Client: The target is the distal tail protein pb9 B domain-containing protein, with this sequence: MSGAFPTTDFNALNLKNNQKTLVSTTDSGKTFRRQIDGQRWSFTVSCPLKTRSNFAPIMAFIVKQRSQKENFTITFPLDALGSETGTVKVNGAHSAGDTTITVDGHAGDTAGSFKAGDLIKFSGHSKVYMIVADVTPSSNASTLTIEPPLTTALSDNETLTYDSIPFTVHLQTDLQEFETNANDKDGNLLFSYEFDVIESI

The starting binder is: HLSKAEKQKIYDKRLDELMAIFRRQLLEFLENHKKALKEFKKEHPGASLKGFNELWRRKFKKFMKDFMEYALGELEAILS

The predicted pose of the binder on its target:
Amino acid sequence: MSGAFPTTDFNALNLKNNQKTLVSTTDSGKTFRRQIDGQRWSFTVSCPLKTRSNFAPIMAFIVKQRSQKENFTITFPLDALGSETGTVKVNGAHSAGDTTITVDGHAGDTAGSFKAGDLIKFSGHSKVYMIVADVTPSSNASTLTIEPPLTTALSDNETLTYDSIPFTVHLQTDLQEFETNANDKDGNLLFSYEFDVIESI
Amino acid sequence: HLSKAEKQKIYDKRLDELMAIFRRQLLEFLENHKKALKEFKKEHPGASLKGFNELWRRKFKKFMKDFMEYALGELEAILS
Repeated sequence: MSGAFPTTDFNALNLKNNQKTLVSTTDSGKTFRRQIDGQRWSFTVSCPLKTRSNFAPIMAFIVKQRSQKENFTITFPLDALGSETGTVKVNGAHSAGDTTITVDGHAGDTAGSFKAGDLIKFSGHSKVYMIVADVTPSSNASTLTIEPPLTTALSDNETLTYDSIPFTVHLQTDLQEFETNANDKDGNLLFSYEFDVIESI
Repeated sequence: HLSKAEKQKIYDKRLDELMAIFRRQLLEFLENHKKALKEFKKEHPGASLKGFNELWRRKFKKFMKDFMEYALGELEAILS
């Protein structure tokens, strides 16, 4: 584990749901599909218009990742769609494979506390999940519907992270793009970079 | 033979040295670009920078590729 990517000042582009599906067809022609491999999120890290002082730490980090081929964390830069502000916790133990998670500790019973498309993480493991249905709490509690199904069992009272989501990832390819194609108002070069990451299991 | 921890210490020291080299070489690249931009604007007042920027983008890609290949070669040898 090579630590955290040194900045949050970047765009995350093309968030992708990567999963392998087994397709089988019965003698009657019906098709069954099931997930046969671990689901992984992937996205492109893109950061235009960096100064020299901000660029060098990125370069050092990329050299380290390529030479050691380790996992690292990167904080997803987009804000959540939902309005939640409470300390939300898992309510009761849950099993791997569960698609619904009971939680409590909502700040209130506001409609859209979480919204479909929001990313979440549980304190007990590194996997990132997406909320797939809007949530309105009742008595400061709710049931979340998630994608993918839980990869790891949850303990009671695990804390939910729903903003500044840290993904645990590795470089998906050995190719990274570094560009200088813009200048600041004084003519100094501005730097950009782009590379792909995929969630580590 | 060196332990994994001993190799890691040598690796960390070499990475710091390589990054010092990178910073110096990047400054040289930036100075060369600044000189070239000034000369281009003098020789072609009001002209588009599209061709100039495309040339310097290619130069930067080569600089980065050459440094990356050098640095990775050095660091991977330590870990082997």

Consultant: All structures and binding effects here are computed estimates that experiments would have to confirm.

Client: What does L15->D + L75->S do to the binder?

Consultant: It is expected to reduce affinity sharply. Binder L15 grazes target V63 and K64, while L75 rests against target S67. The variant has no reliable modelled placement, so its contacts are unknown. Trading nonpolar leucines for small polar residues may strip away useful packing. The starting design remains the baseline.

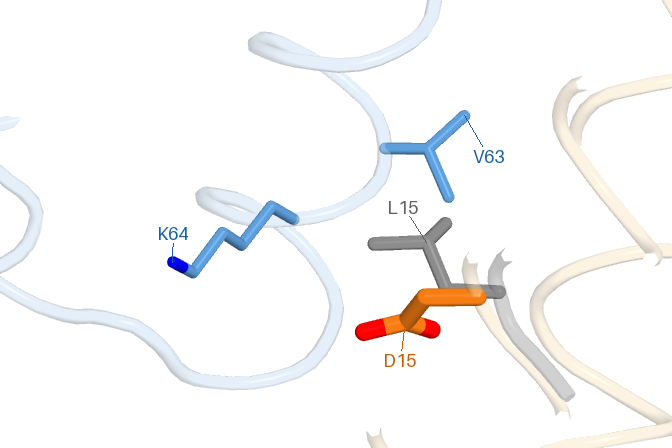
L15->D is overlaid on the earlier pose near target V63 and K64, with the old side chain gray, the new one orange and target residues blue. In every panel, a dashed line is a polar contact in that particular model; only those that persist from model to model count as bonds in the text.

Client: How about N53->R + F67->V?

Consultant: Predicted affinity is far lower. Binder N53 only brushes target N183, and F67 lies against target M59. Valine may be too short to replace that ring, or arginine may fit poorly, but the variant cannot be placed with confidence.

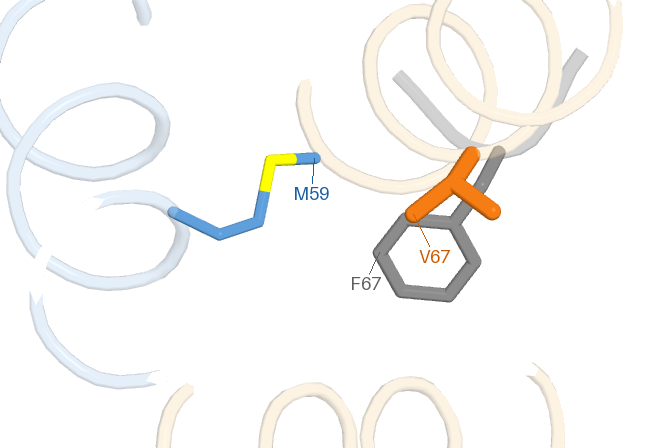
F67->V is overlaid on the earlier pose beside target M59.

Client: What happens with L15->I + L26->Y?

Consultant: This pair is expected to enhance affinity and becomes the baseline. On the binder's first helix, I15 settles against target K64, which leucine hardly reaches. Y26 meets target L49, giving up leucine's contacts with target R52 and F191, while binder F29 and H33 take up F191. Either swap could supply the gain.

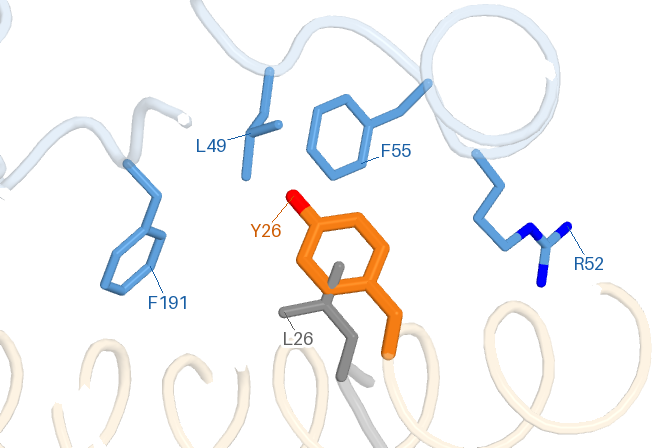
L26->Y is shown with target L49, R52, F55 and F191.

Client: And N53->L + R57->K?

Consultant: That round is predicted to be harmful. On the binder's second helix, N53 and R57 hydrogen-bond to the target backbone at G187 and T180, respectively, and both touch target L189. L53 instead meets target N183, and K57 only skims target T180 and N181. Losing those hydrogen bonds is a plausible cause, and neither swap is kept.

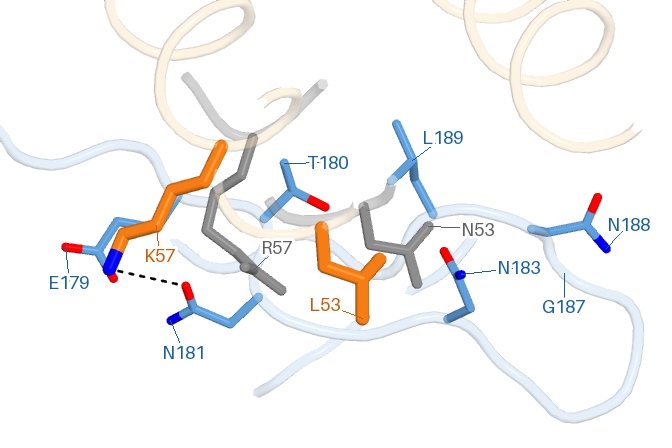
N53->L + R57->K is shown with target T180, N181, N183, G187 and L189.

Client: Where does Y26->L + L30->E lead?

Consultant: To higher predicted affinity and a new baseline. The restored binder L26 nestles against target R52, F55 and F191. Where L30 touches target F191, E30 forms a salt bridge with target R52, lies against N188 and hydrogen-bonds to the L189 backbone. A carboxylate can pair with a positive charge while accepting a backbone hydrogen bond, which probably suits this spot, although the leucine may contribute too.

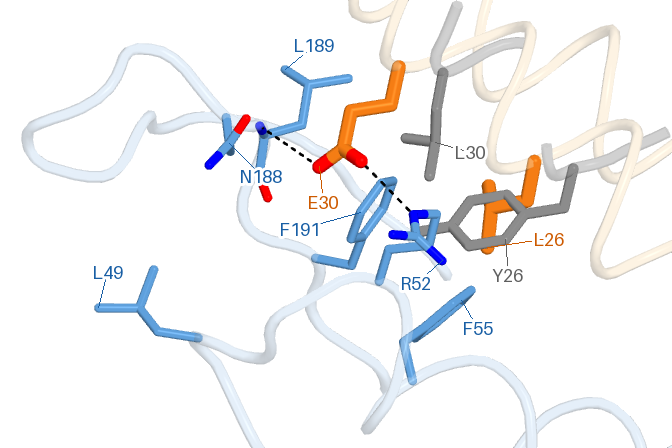
Y26->L + L30->E is shown with target L49, R52, F55, N188, L189 and F191.

Client: What about I15->H + R57->K?

Consultant: The pair is predicted to be helpful, and both swaps join the baseline. Binder H15 keeps the contact with target K64 and adds packing and a backbone hydrogen bond at target A60, a bond that isoleucine's side chain cannot make. Binder position 57 now hardly reaches the target with either residue, so histidine is the likelier contributor, though that is an inference.

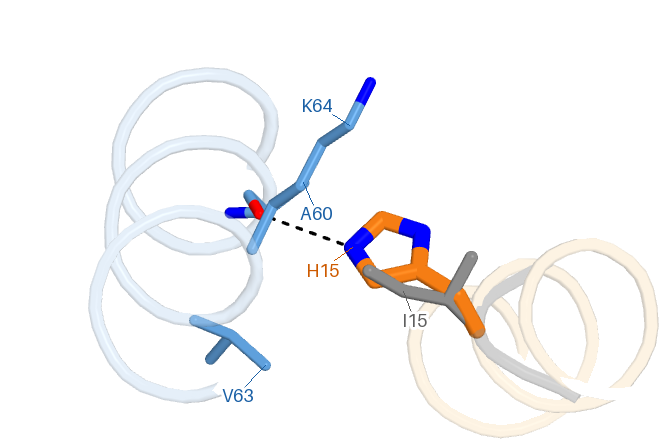
I15->H is shown beside target A60, V63 and K64.

Client: How does H33->Y + F67->M fare?

Consultant: Predicted affinity is about the same, so the baseline stands. Either ring at binder position 33 leans on target L189, and M67 meets target M59 as phenylalanine does. The replacements seem to do similar jobs, and an added contact between binder A71 and target V63 brings no evident net gain.

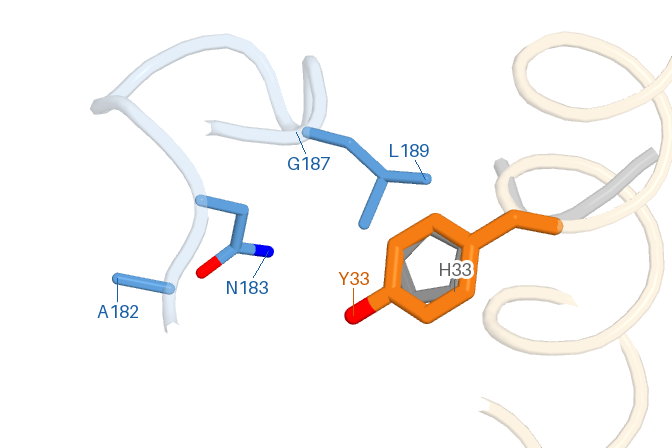
H33->Y is shown with target A182, N183, G187 and L189.

Client: And L37->M + F67->Y?

Consultant: These swaps are predicted to be harmless, but offer no advantage and are not kept. Binder position 37 trades a glancing contact with target G187 for one with N183. Y67 preserves an aromatic ring against target M59, which may be why little changes.

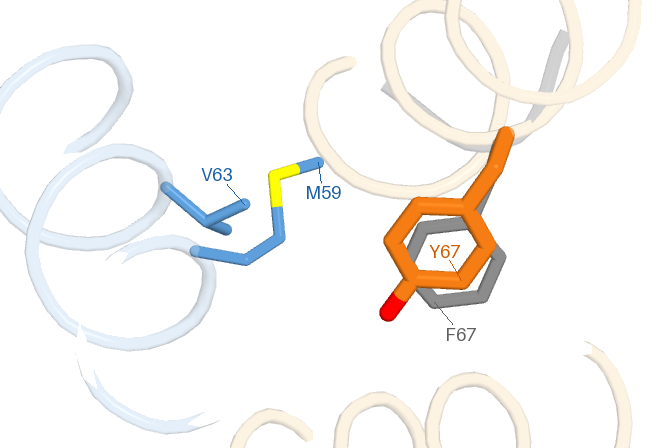
F67->Y is shown near target M59 and V63.

Client: What comes of L72->P + E76->L?

Consultant: Affinity is expected to stay roughly level, and the baseline is unchanged. Binder position 72 shifts from target R66 and S67 to V63 and R66, while position 76 stays against target S67. Binder F67 also moves from target M59 to V63. Proline usually strains a helix, and the contacts do not show why it is tolerated here.

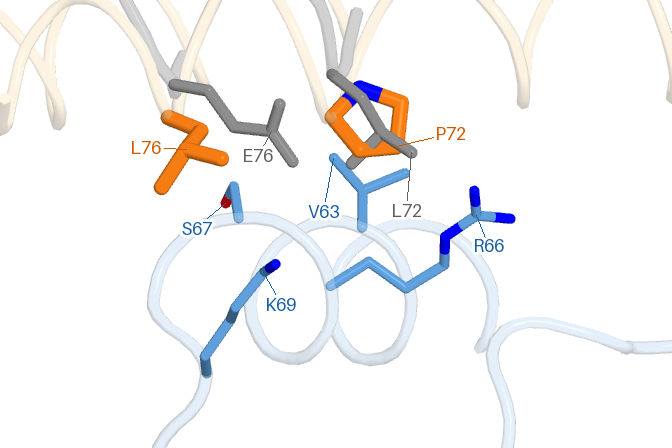
L72->P + E76->L is shown with target V63, R66, S67 and K69.

Client: What does Y11->F + E30->L do?

Consultant: It is predicted to be very harmful. Binder F11 touches target K64, S67 and Q68, but lacks the hydroxyl that bonds to S67. L30 lies against target R52, L189 and F191, without glutamate's salt bridge or backbone hydrogen bond. Nonpolar packing apparently fails to replace these polar links, though the cost cannot be divided between the swaps.

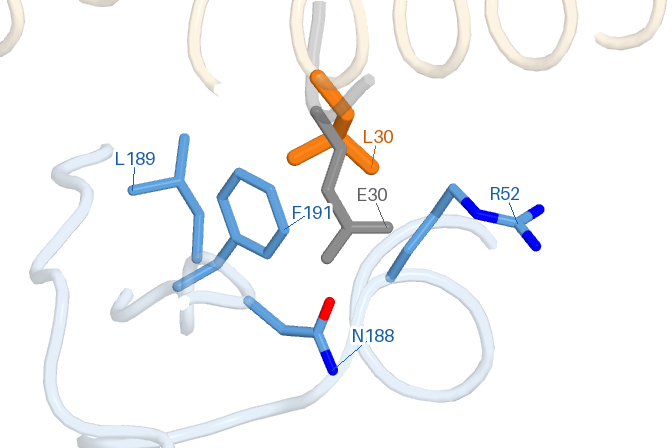
E30->L is shown with target R52, N188, L189 and F191.

Client: How about L27->I + K57->R?

Consultant: Predicted affinity hardly moves, so neither is adopted. Both side chains at binder position 27 touch target R52, and R57, like lysine, only skirts the target strand around T180 and N181. These conservative swaps seem to leave the interface much as it is.

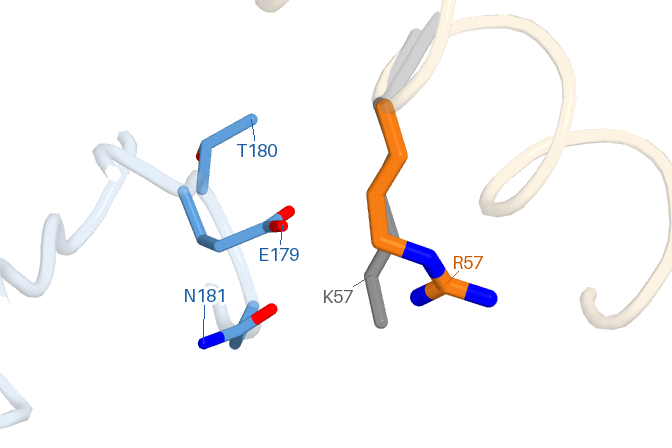
K57->R is shown beside target E179, T180 and N181.

Client: And F22->V + L72->D?

Consultant: This round is expected to reduce affinity. Binder F22 spans target A56 and M59, whereas valine reaches only M59. D72 gains a salt bridge with target R66 but gives up leucine's packing on R66 and S67, and binder M68 loses target M59. The new charge pair apparently does not repay the lost packing.

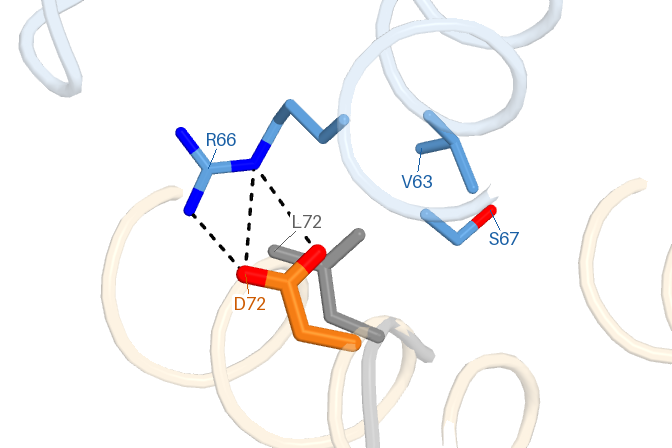
L72->D is shown with target V63, R66 and S67.

Client: What is the result of L26->W + E30->Q?

Consultant: Much lower predicted affinity. Binder W26 keeps leucine's target partners, R52, F55 and F191. Q30 still touches target R52, but the neutral amide makes no salt bridge, and the bond to the L189 backbone disappears. Tryptophan's bulk may also matter, since binder F60 loses target F55. A new salt bridge from binder K57 to target E179 does not rescue the pair.

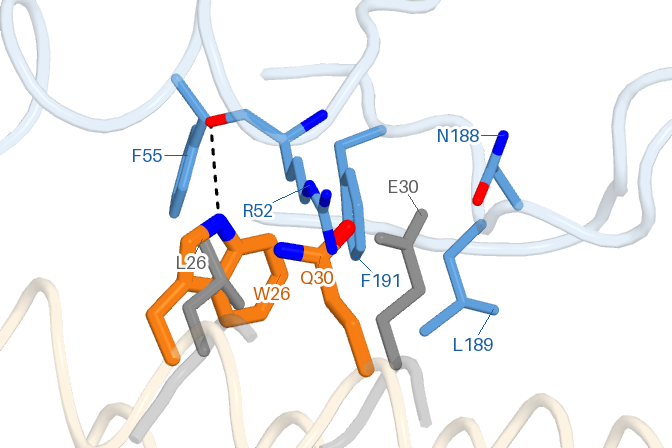
L26->W + E30->Q is shown with target R52, F55, N188, L189 and F191.

Client: What about F22->V + E30->D?

Consultant: This is expected to reduce affinity greatly. Binder D30 keeps the salt bridge to target R52 and the bond to the L189 backbone, but the shorter side chain loses glutamate's packing. V22 again misses target A56, and binder L26 and M64 lose target F55. Preserving the polar links seems insufficient when the packing around them loosens.

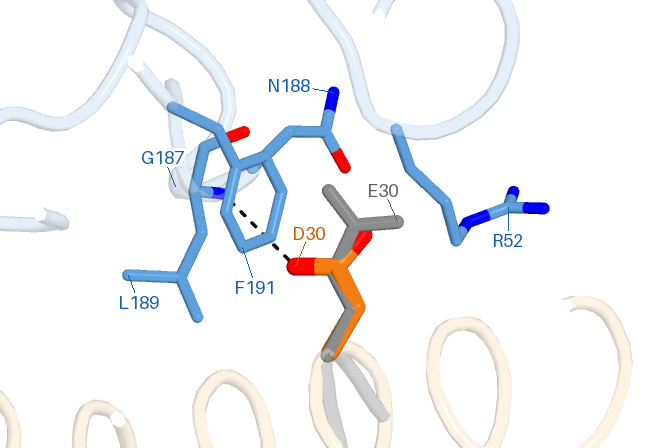
E30->D is shown with target R52, G187, N188, L189 and F191.

Client: How does E30->R + L75->Y compare?

Consultant: Predicted affinity falls far below the baseline. Arginine at binder position 30 would put a positive charge beside target R52, and Y75 would bring a larger group to leucine's spot against target S67. Repulsion is a reasonable guess, but there is no dependable model of this complex to support it.

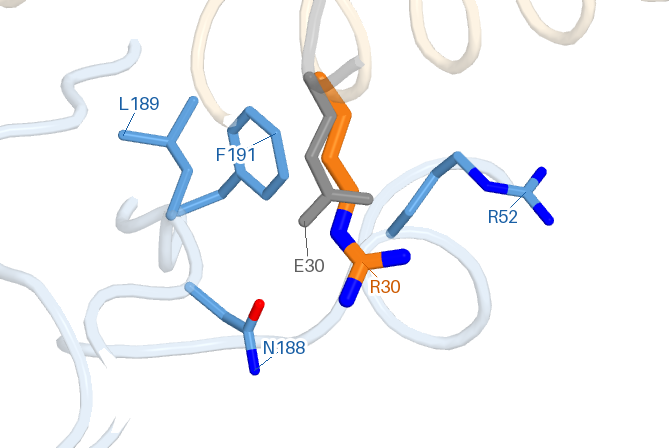
E30->R is overlaid on the earlier pose near target R52, N188, L189 and F191.

Client: And F22->L + F67->Y?

Consultant: The pair is predicted to be harmful. Binder L22 holds target M59 but loses A56, Y67 has no stable target contact, and binder M68 also leaves M59. Since F67->Y is tolerated alongside L37->M, suspicion falls on losing the ring at position 22, though the swaps may interact.

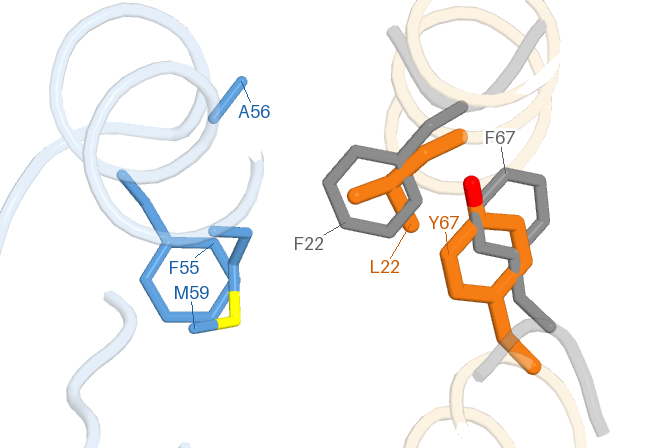
F22->L + F67->Y is shown with target F55, A56 and M59.

Client: Which design comes out best overall?

Consultant: The baseline set by I15->H + R57->K, whose predicted affinity is far higher than the starting binder's. Its net changes are L15->H + L30->E + R57->K, giving: HLSKAEKQKIYDKRHDELMAIFRRQLLEFEENHKKALKEFKKEHPGASLKGFNELWKRKFKKFMKDFMEYALGELEAILS

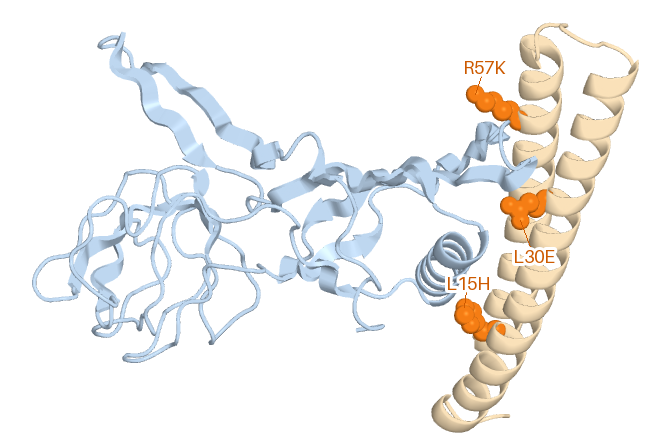
The whole complex shows the target in pale blue and the binder in pale orange, with side chains that differ from the start as orange spheres.

Client: So what does this target want from a binder?

Consultant: The predictions favor a nonpolar face across two helices, flanked by well-placed polar groups. Binder F22, L26, F60, M64 and M68 cover the target patch around F55, M59, F178 and F191, although the case for the last three rests on contacts alone. Around that core, they favor glutamate at binder position 30 for target R52 and the L189 backbone, histidine at 15 for the target A60 backbone, and tyrosine at 11 for target S67.

There appears to be room for histidine or tyrosine at binder position 33, lysine or arginine at 57, and phenylalanine, methionine or tyrosine at 67. The predictions argue against shrinking binder F22, against shortening E30 or removing or reversing its charge, and against small polar replacements at 15, 72 and 75. Because the swaps come in pairs, each single-position preference remains an inference.